# Designing a minibinder against the GntR-family regulator YhcF

Target, the bacterial DNA-binding transcriptional regulator YhcF: MDFDPMSPIWLQVVNRIKSSIVTGTIGPGEKLPGGRDLALQFSINPNTAARVYQELEREGLCETRRGMGTYVTENRETISALRAQMASEAADRFFRDLAALGMDHDDAIRFLNERKDTDHA

Starting binder: PGFSDEEIEEAARFIIGPNLQEGLERFMMLLNRAASDPEFTQDDLERELSRLYRALRGKASPERLEEVRQVAEEHSGPDAGDYFESLVNR

Predicted starting complex, target first:
Amino acid sequence: MDFDPMSPIWLQVVNRIKSSIVTGTIGPGEKLPGGRDLALQFSINPNTAARVYQELEREGLCETRRGMGTYVTENRETISALRAQMASEAADRFFRDLAALGMDHDDAIRFLNERKDTDHA
Amino acid sequence: PGFSDEEIEEAARFIIGPNLQEGLERFMMLLNRAASDPEFTQDDLERELSRLYRALRGKASPERLEEVRQVAEEHSGPDAGDYFESLVNR
């Protein structure tokens, strides 16, 4: 995995796992890799892997079952809320990036509408 | 495992100078490289934090040292932030 050097690696791995959860690549109640296997999978050290799982548990996205491992939440409302939050954050980044190009909110909306209208050209 | 003398000194130079944000970004990049090294331990991290502090000691304001502590905590957790703070408060 190629990491952005300007953001903490643990946060980038957390966001990658969140994407897998919201897309269904990792389903509700599914077992996540053990900490050692996660570290190997992402080529990160064990402390970073532990931090990833600590953050996912803090957000209610997984839980550790004693003697069995760590599992994605079965709470579909939690997963749906995560998807909505991630979509909202993506939209905010989109508008901020376009604002840096001098496009206000109305400019950005017009831009999206123009792209949609040319899909059939 | 660790950072070169040149890398430590360059990050420190920016942190002390007018380009604080570039210094903090260089520090974040070093921490990310450490986090990608399976052989890099907590002891290694503490050693490298000590090396950075020694480069900053007597030259960086308390406010700038707090910025460095915040990056360490954000990136590597509260233990890293606490360790750096302990160096500052000695």

All structures and outcomes described here came from computation, and no affinity was measured.

## 1. Alanine 34 to proline

Changing alanine 34 to proline, in the binder's second helix, was strongly disfavored by the calculation relative to the starting design. The backbone of Ala34 had made a hydrogen bond to target Asn45, whereas the variant could not be placed on the target with confidence. Proline lacks an amide hydrogen and restricts the backbone, so it may have disturbed that bond or the helix around it. The starting design remained the baseline, the best design so far.

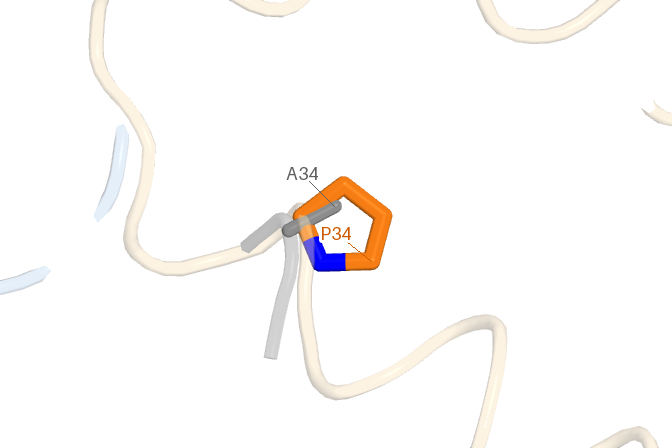
Alanine 34 to proline, with the old side chain in gray and the new one in orange; target residues, blue in these close-ups, are too distant to be drawn here. Here and below, any dashes link polar atoms that lie close in one sampled model; the text goes by what most predictions agree on, which may be fewer bonds.

## 2. Aspartate 37 to isoleucine

The substitution of aspartate 37 to isoleucine, in the loop after helix 2, was expected to reduce affinity. Asp37 had only grazed target Asn45, and the variant gave no reliable model of the complex. So faint a contact did not explain the loss, although aspartate often stabilizes turns at helix ends, a role isoleucine fills poorly. Asp37 was retained.

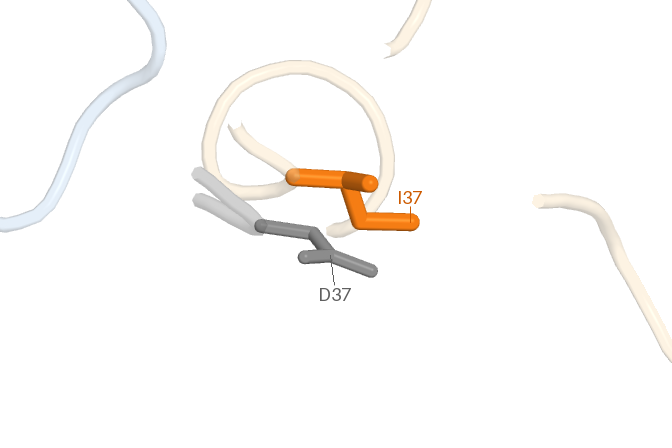
Aspartate 37 to isoleucine, with no target residue near enough to be shown.

## 3. Serine 36 to isoleucine

In helix 2, changing serine 36 to isoleucine was predicted to boost binding. The small, polar serine had made only glancing contact with target Ile9, Ser43 and Ile44. Isoleucine packed against target Phe3 and Ile9, which suggested that it covered a hydrophobic patch the serine had left underused.

The rest of the interface shifted as well. Binder His75 gained packing against target Ser7 but lost its backbone hydrogen bond to Trp10. Binder Met28 came away from target Pro8, and binder Asn32 lost its bond to the backbone of Ile9. The new packing apparently outweighed these losses, and the variant became the baseline.

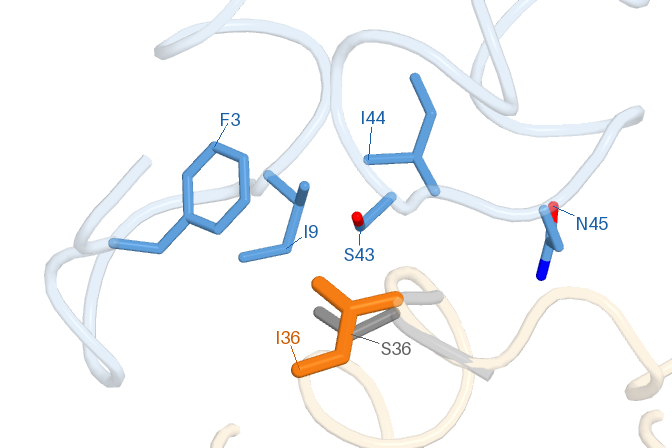
Serine 36 to isoleucine, beside target Phe3, Ile9, Ser43, Ile44 and Asn45.

## 4. Alanine 35 to isoleucine

The calculation strongly disfavored changing alanine 35 to isoleucine, also in helix 2. Ala35 had packed against target Ile9 while its backbone hydrogen-bonded to Thr48 and to the backbone of Asn45. With isoleucine, the binder's placement became uncertain. Such bonds require the chains to approach closely, so there was probably little room for a branched side chain. The baseline kept its alanine.

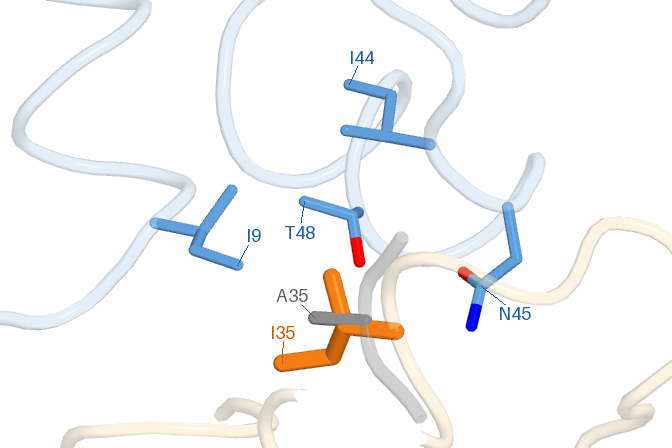
Alanine 35 to isoleucine, shown with target Ile9, Ile44, Asn45 and Thr48.

## 5. Methionine 29 to glutamate

Changing methionine 29 to glutamate, earlier in helix 2, left predicted binding about the same. Methionine had rested against target Pro5 and Met6, while glutamate kept only the Met6 contact. Its methylene groups may have supplied enough nonpolar surface, and the Pro5 contact seemed to matter little. The substitution was not carried forward.

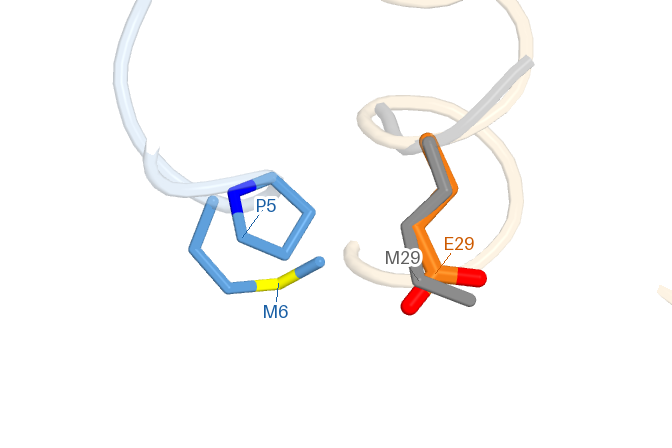
Methionine 29 to glutamate, next to target Pro5 and Met6.

## 6. Serine 76 to methionine

The substitution of serine 76 to methionine, in helix 4, was expected to enhance affinity. Serine had no consistent contact with the target, and methionine only brushed target Arg51. Elsewhere, the backbone of binder Asp37 gained a hydrogen bond to target Asn45.

The direct contact seemed too faint to explain the gain. Methionine suits helices better than serine does and may have steadied the binder, but this was only an inference. Met76 joined Ile36 in the baseline.

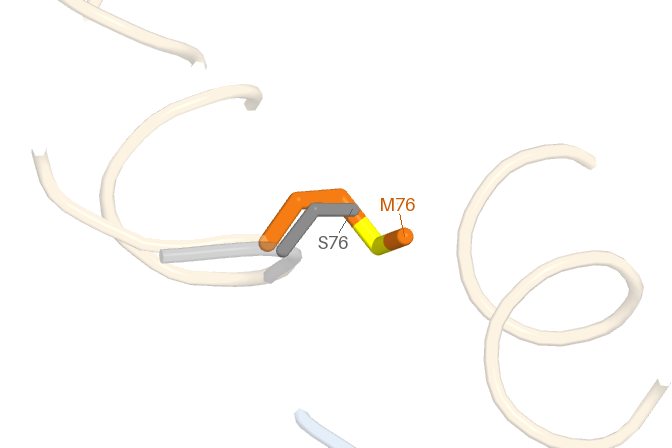
Serine 76 to methionine, with no target residue close enough to appear.

## 7. Phenylalanine 40 to glutamine

Changing phenylalanine 40 to glutamine, in the loop between helices 2 and 3, was predicted to diminish binding sharply. The backbone of Phe40 had hydrogen-bonded to target Asn45, which Gln40 scarcely reached. Binder Met29 also lost its packing on target Pro5, and binder His75 its packing on Ser7. New hydrogen bonds, from binder Asn32 to the target Ile9 backbone and from the binder Ala35 backbone to Asn45, did not compensate.

Because Phe40 had met the target through its backbone, its ring may have served to hold the binder's own loop in place. The baseline was unchanged.

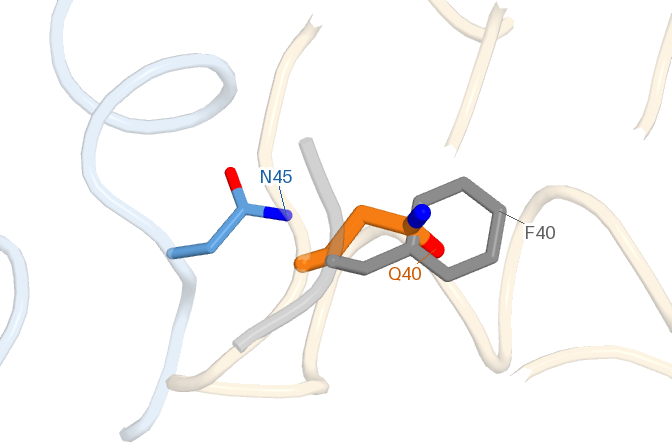
Phenylalanine 40 to glutamine, near target Asn45.

## 8. Histidine 75 to phenylalanine

In helix 4, the substitution of histidine 75 to phenylalanine was favored by the calculation. Histidine had packed against target Ser7 and Pro8, and phenylalanine extended this to Met6. Binder Asn32 regained its hydrogen bond to the target Ile9 backbone, while binder Met28 lost contact with Met6.

A nonpolar ring plausibly suited the methionine and proline of this target loop better than the polar imidazole had. The baseline now carried Ile36, Phe75 and Met76.

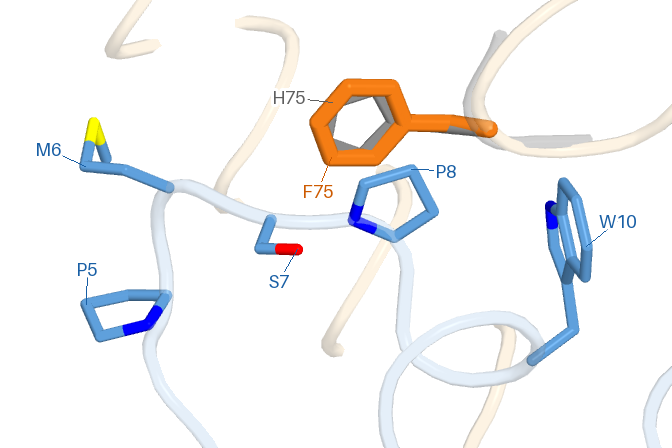
Histidine 75 to phenylalanine, with target Pro5, Met6, Ser7, Pro8 and Trp10.

## 9. Alanine 35 to valine

A large drop in affinity was expected from changing alanine 35 to valine. Like alanine, valine packed against target Ile9 and kept the backbone-to-backbone bond with Asn45. It added another hydrogen bond to Asn45 and packed on Thr48 instead of bonding to it. However, neighboring binder Ile36 lost its packing against target Phe3 and Ile9.

Even this modest increase in bulk appeared to push Ile36 off its patch, so extra contact at one position came at the expense of the next. Ala35 stayed.

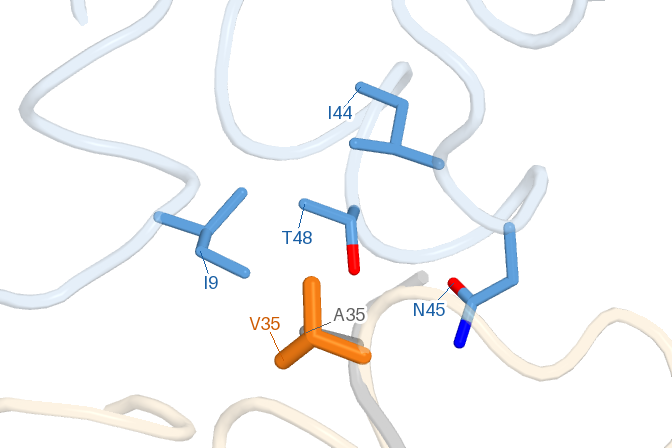
Alanine 35 to valine, among target Ile9, Ile44, Asn45 and Thr48.

## 10. Glutamate 25 to glutamine

The calculation was indifferent to changing glutamate 25 to glutamine in helix 2. Both side chains packed against target Met6. They are similar in size and shape, which suggested that the negative charge contributed little here. The baseline kept Glu25.

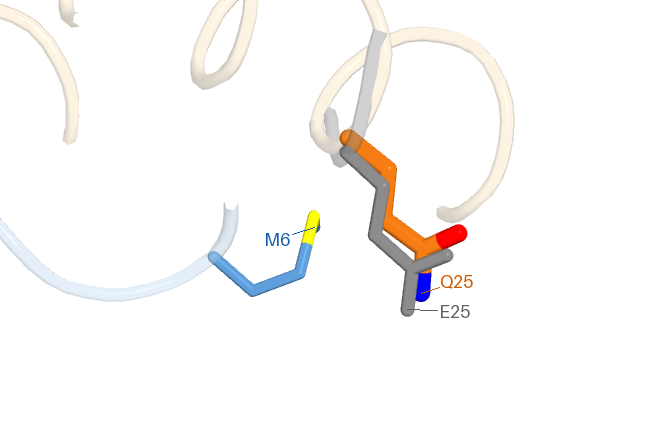
Glutamate 25 to glutamine, alongside target Met6.

## 11. Glutamine 42 to asparagine

Predicted affinity hardly moved on changing glutamine 42 to asparagine in helix 3. Glutamine had lightly touched target Asn47, and the shorter asparagine formed a hydrogen bond with it. A bond at the edge of an interface competes with water, which may be why it brought no clear benefit. The variant was not adopted.

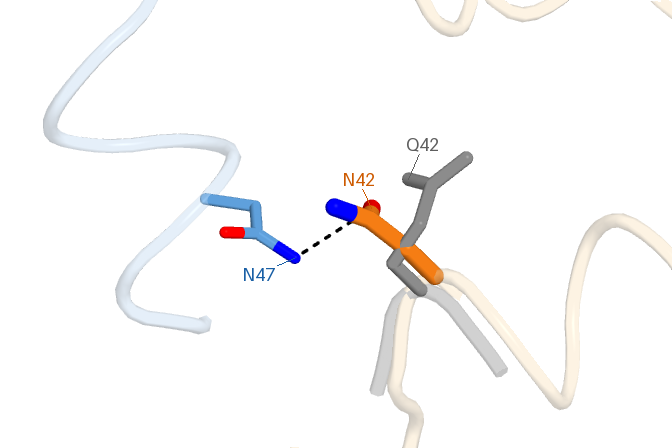
Glutamine 42 to asparagine, with target Asn47.

## 12. Isoleucine 36 to asparagine

The substitution of isoleucine 36 to asparagine was predicted to diminish binding greatly. Isoleucine had packed against target Phe3 and Ile9, but asparagine retained only the Ile9 contact. Together with the earlier serine, this suggested that polar side chains were a poor match for the hydrophobic patch. Ile36 remained in the baseline.

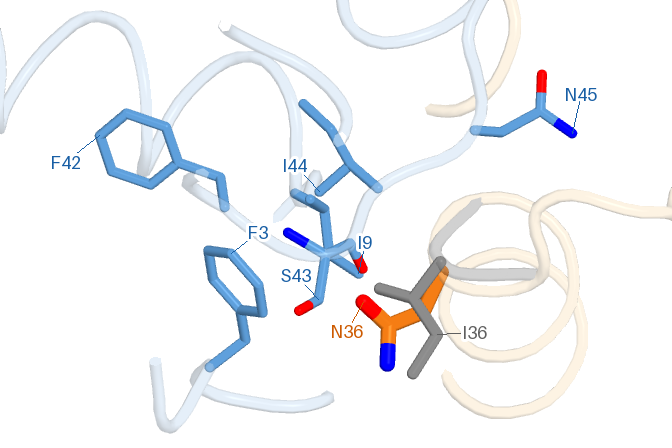
Isoleucine 36 to asparagine, shown with target Phe3, Ile9, Phe42, Ser43, Ile44 and Asn45.

## 13. Phenylalanine 75 to tryptophan

Changing phenylalanine 75 to tryptophan was expected to have little effect on affinity. Both rings packed against target Met6, Ser7 and Pro8. The site evidently had room for the larger indole, but the added bulk found no new partner. Phe75 was kept.

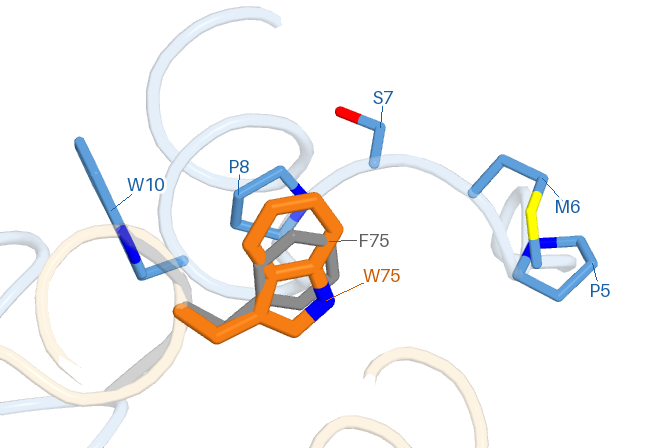
Phenylalanine 75 to tryptophan, beside target Pro5, Met6, Ser7, Pro8 and Trp10.

## 14. Proline 78 to aspartate

In helix 5, changing proline 78 to aspartate was neither favored nor disfavored by the calculation. Each residue made only marginal contact with target Arg51. Aspartate can pair with arginine, but no salt bridge appeared in the model. The baseline stood.

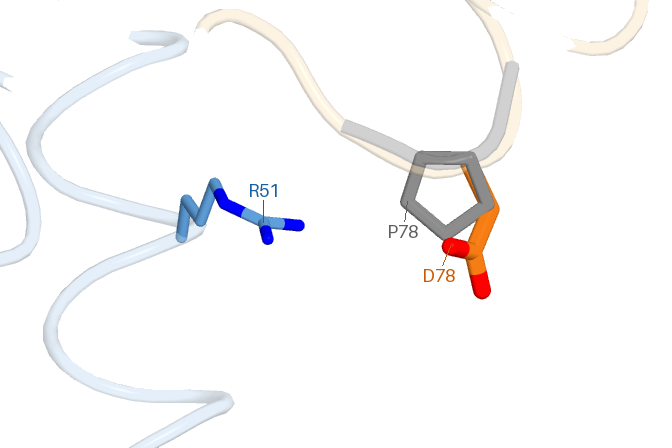
Proline 78 to aspartate, near target Arg51.

## 15. Alanine 35 to isoleucine

Made on the baseline that now included Phe75 and Met76, the substitution of alanine 35 to isoleucine was expected to reduce affinity substantially. This time the complex could be interpreted. Isoleucine packed against target Ile9 and Thr48 and kept the backbone bond with Asn45, but lacked alanine's hydrogen bond to Thr48. Binder Ile36 lost contact with target Phe3, and binder Phe75 with Met6.

As with valine, a branched side chain seemed to wedge the surrounding contacts apart. Ala35 was again retained.

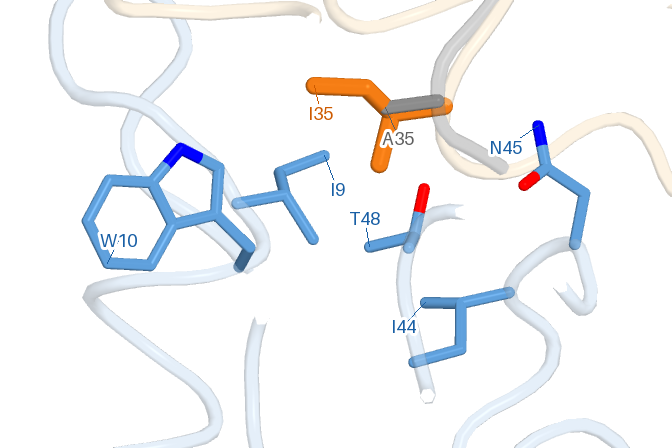
Alanine 35 to isoleucine, with target Ile9, Trp10, Ile44, Asn45 and Thr48.

## 16. Isoleucine 36 to phenylalanine

Changing isoleucine 36 to phenylalanine was disfavored by the calculation, though less severely than asparagine had been. Phenylalanine preserved the packing against target Phe3 and Ile9 and also reached Ile44, so the contacts alone did not account for the decline. The large, flat ring may have fitted the patch less comfortably than the compact isoleucine, which stayed in the baseline.

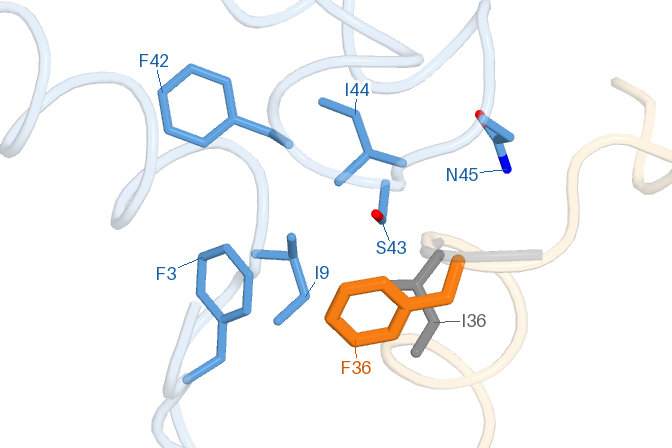
Isoleucine 36 to phenylalanine, among target Phe3, Ile9, Phe42, Ser43, Ile44 and Asn45.

## 17. Glutamate 74 to tyrosine

The substitution of glutamate 74 to tyrosine, in helix 4, made no appreciable difference to predicted binding. Glutamate had packed against target Pro8 and hydrogen-bonded through its backbone to Trp10. Tyrosine kept these contacts and added packing on Trp10. The backbone bond, which either residue could supply, may have mattered more than the side chain. Glu74 was retained.

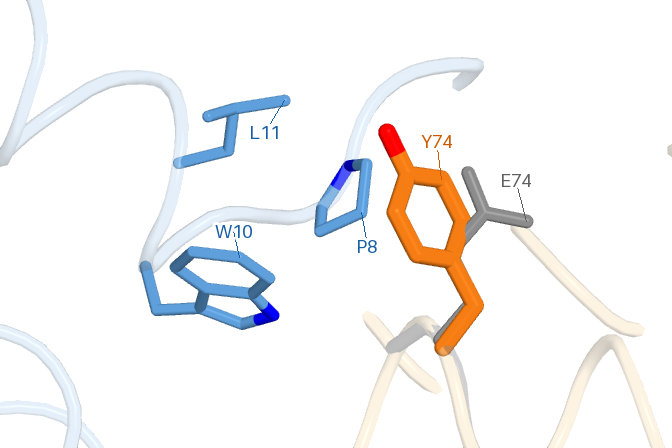
Glutamate 74 to tyrosine, next to target Pro8, Trp10 and Leu11.

## The final design and what the target wants

The best design came from variant 8 and combined serine 36 to isoleucine, histidine 75 to phenylalanine and serine 76 to methionine. It was strongly favored over the starting design by the calculation, and its interface was predicted with confidence.

Final binder: PGFSDEEIEEAARFIIGPNLQEGLERFMMLLNRAAIDPEFTQDDLERELSRLYRALRGKASPERLEEVRQVAEEFMGPDAGDYFESLVNR

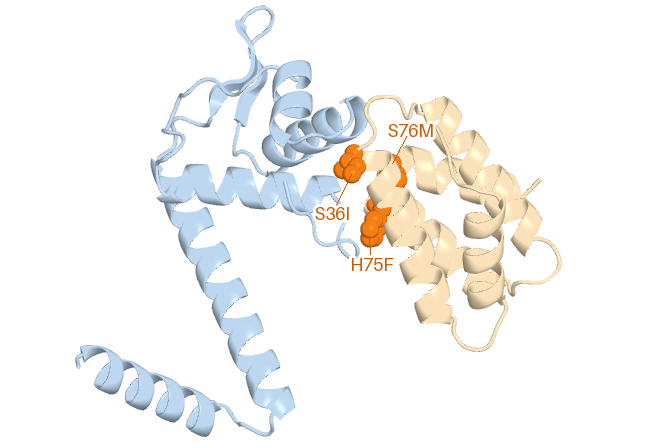
The whole final complex, with the target in pale blue, the binder in pale orange and the side chains that differ from the start as orange spheres.

The predictions favored a binder that covered the target's N-terminal stretch, from Phe3 to Trp10, while bringing its own backbone close to Asn45 and Thr48. Helix 2 carried much of this interface. Binder Asn32, which was never varied, hydrogen-bonded to the backbone of target Pro5, Ser7 and Ile9, and binder Ala34 and Ala35 bonded to Asn45 through their backbones. Position 35 did best with the small alanine, and position 36 with a medium-sized aliphatic side chain against target Phe3 and Ile9.

On helix 4, the calculation preferred phenylalanine or tryptophan to histidine at position 75, against target Met6, Ser7 and Pro8. It also preferred methionine to serine at 76, possibly for indirect reasons. Binder positions 25, 29, 42, 74 and 78 tolerated the substitutions tried, with no predicted gain even where a contact was added.

The predictions argued against proline at binder position 34, branched side chains at 35, and polar residues or phenylalanine at 36. They also favored keeping Asp37 and Phe40, which may have shaped the binder loop beside target Asn45.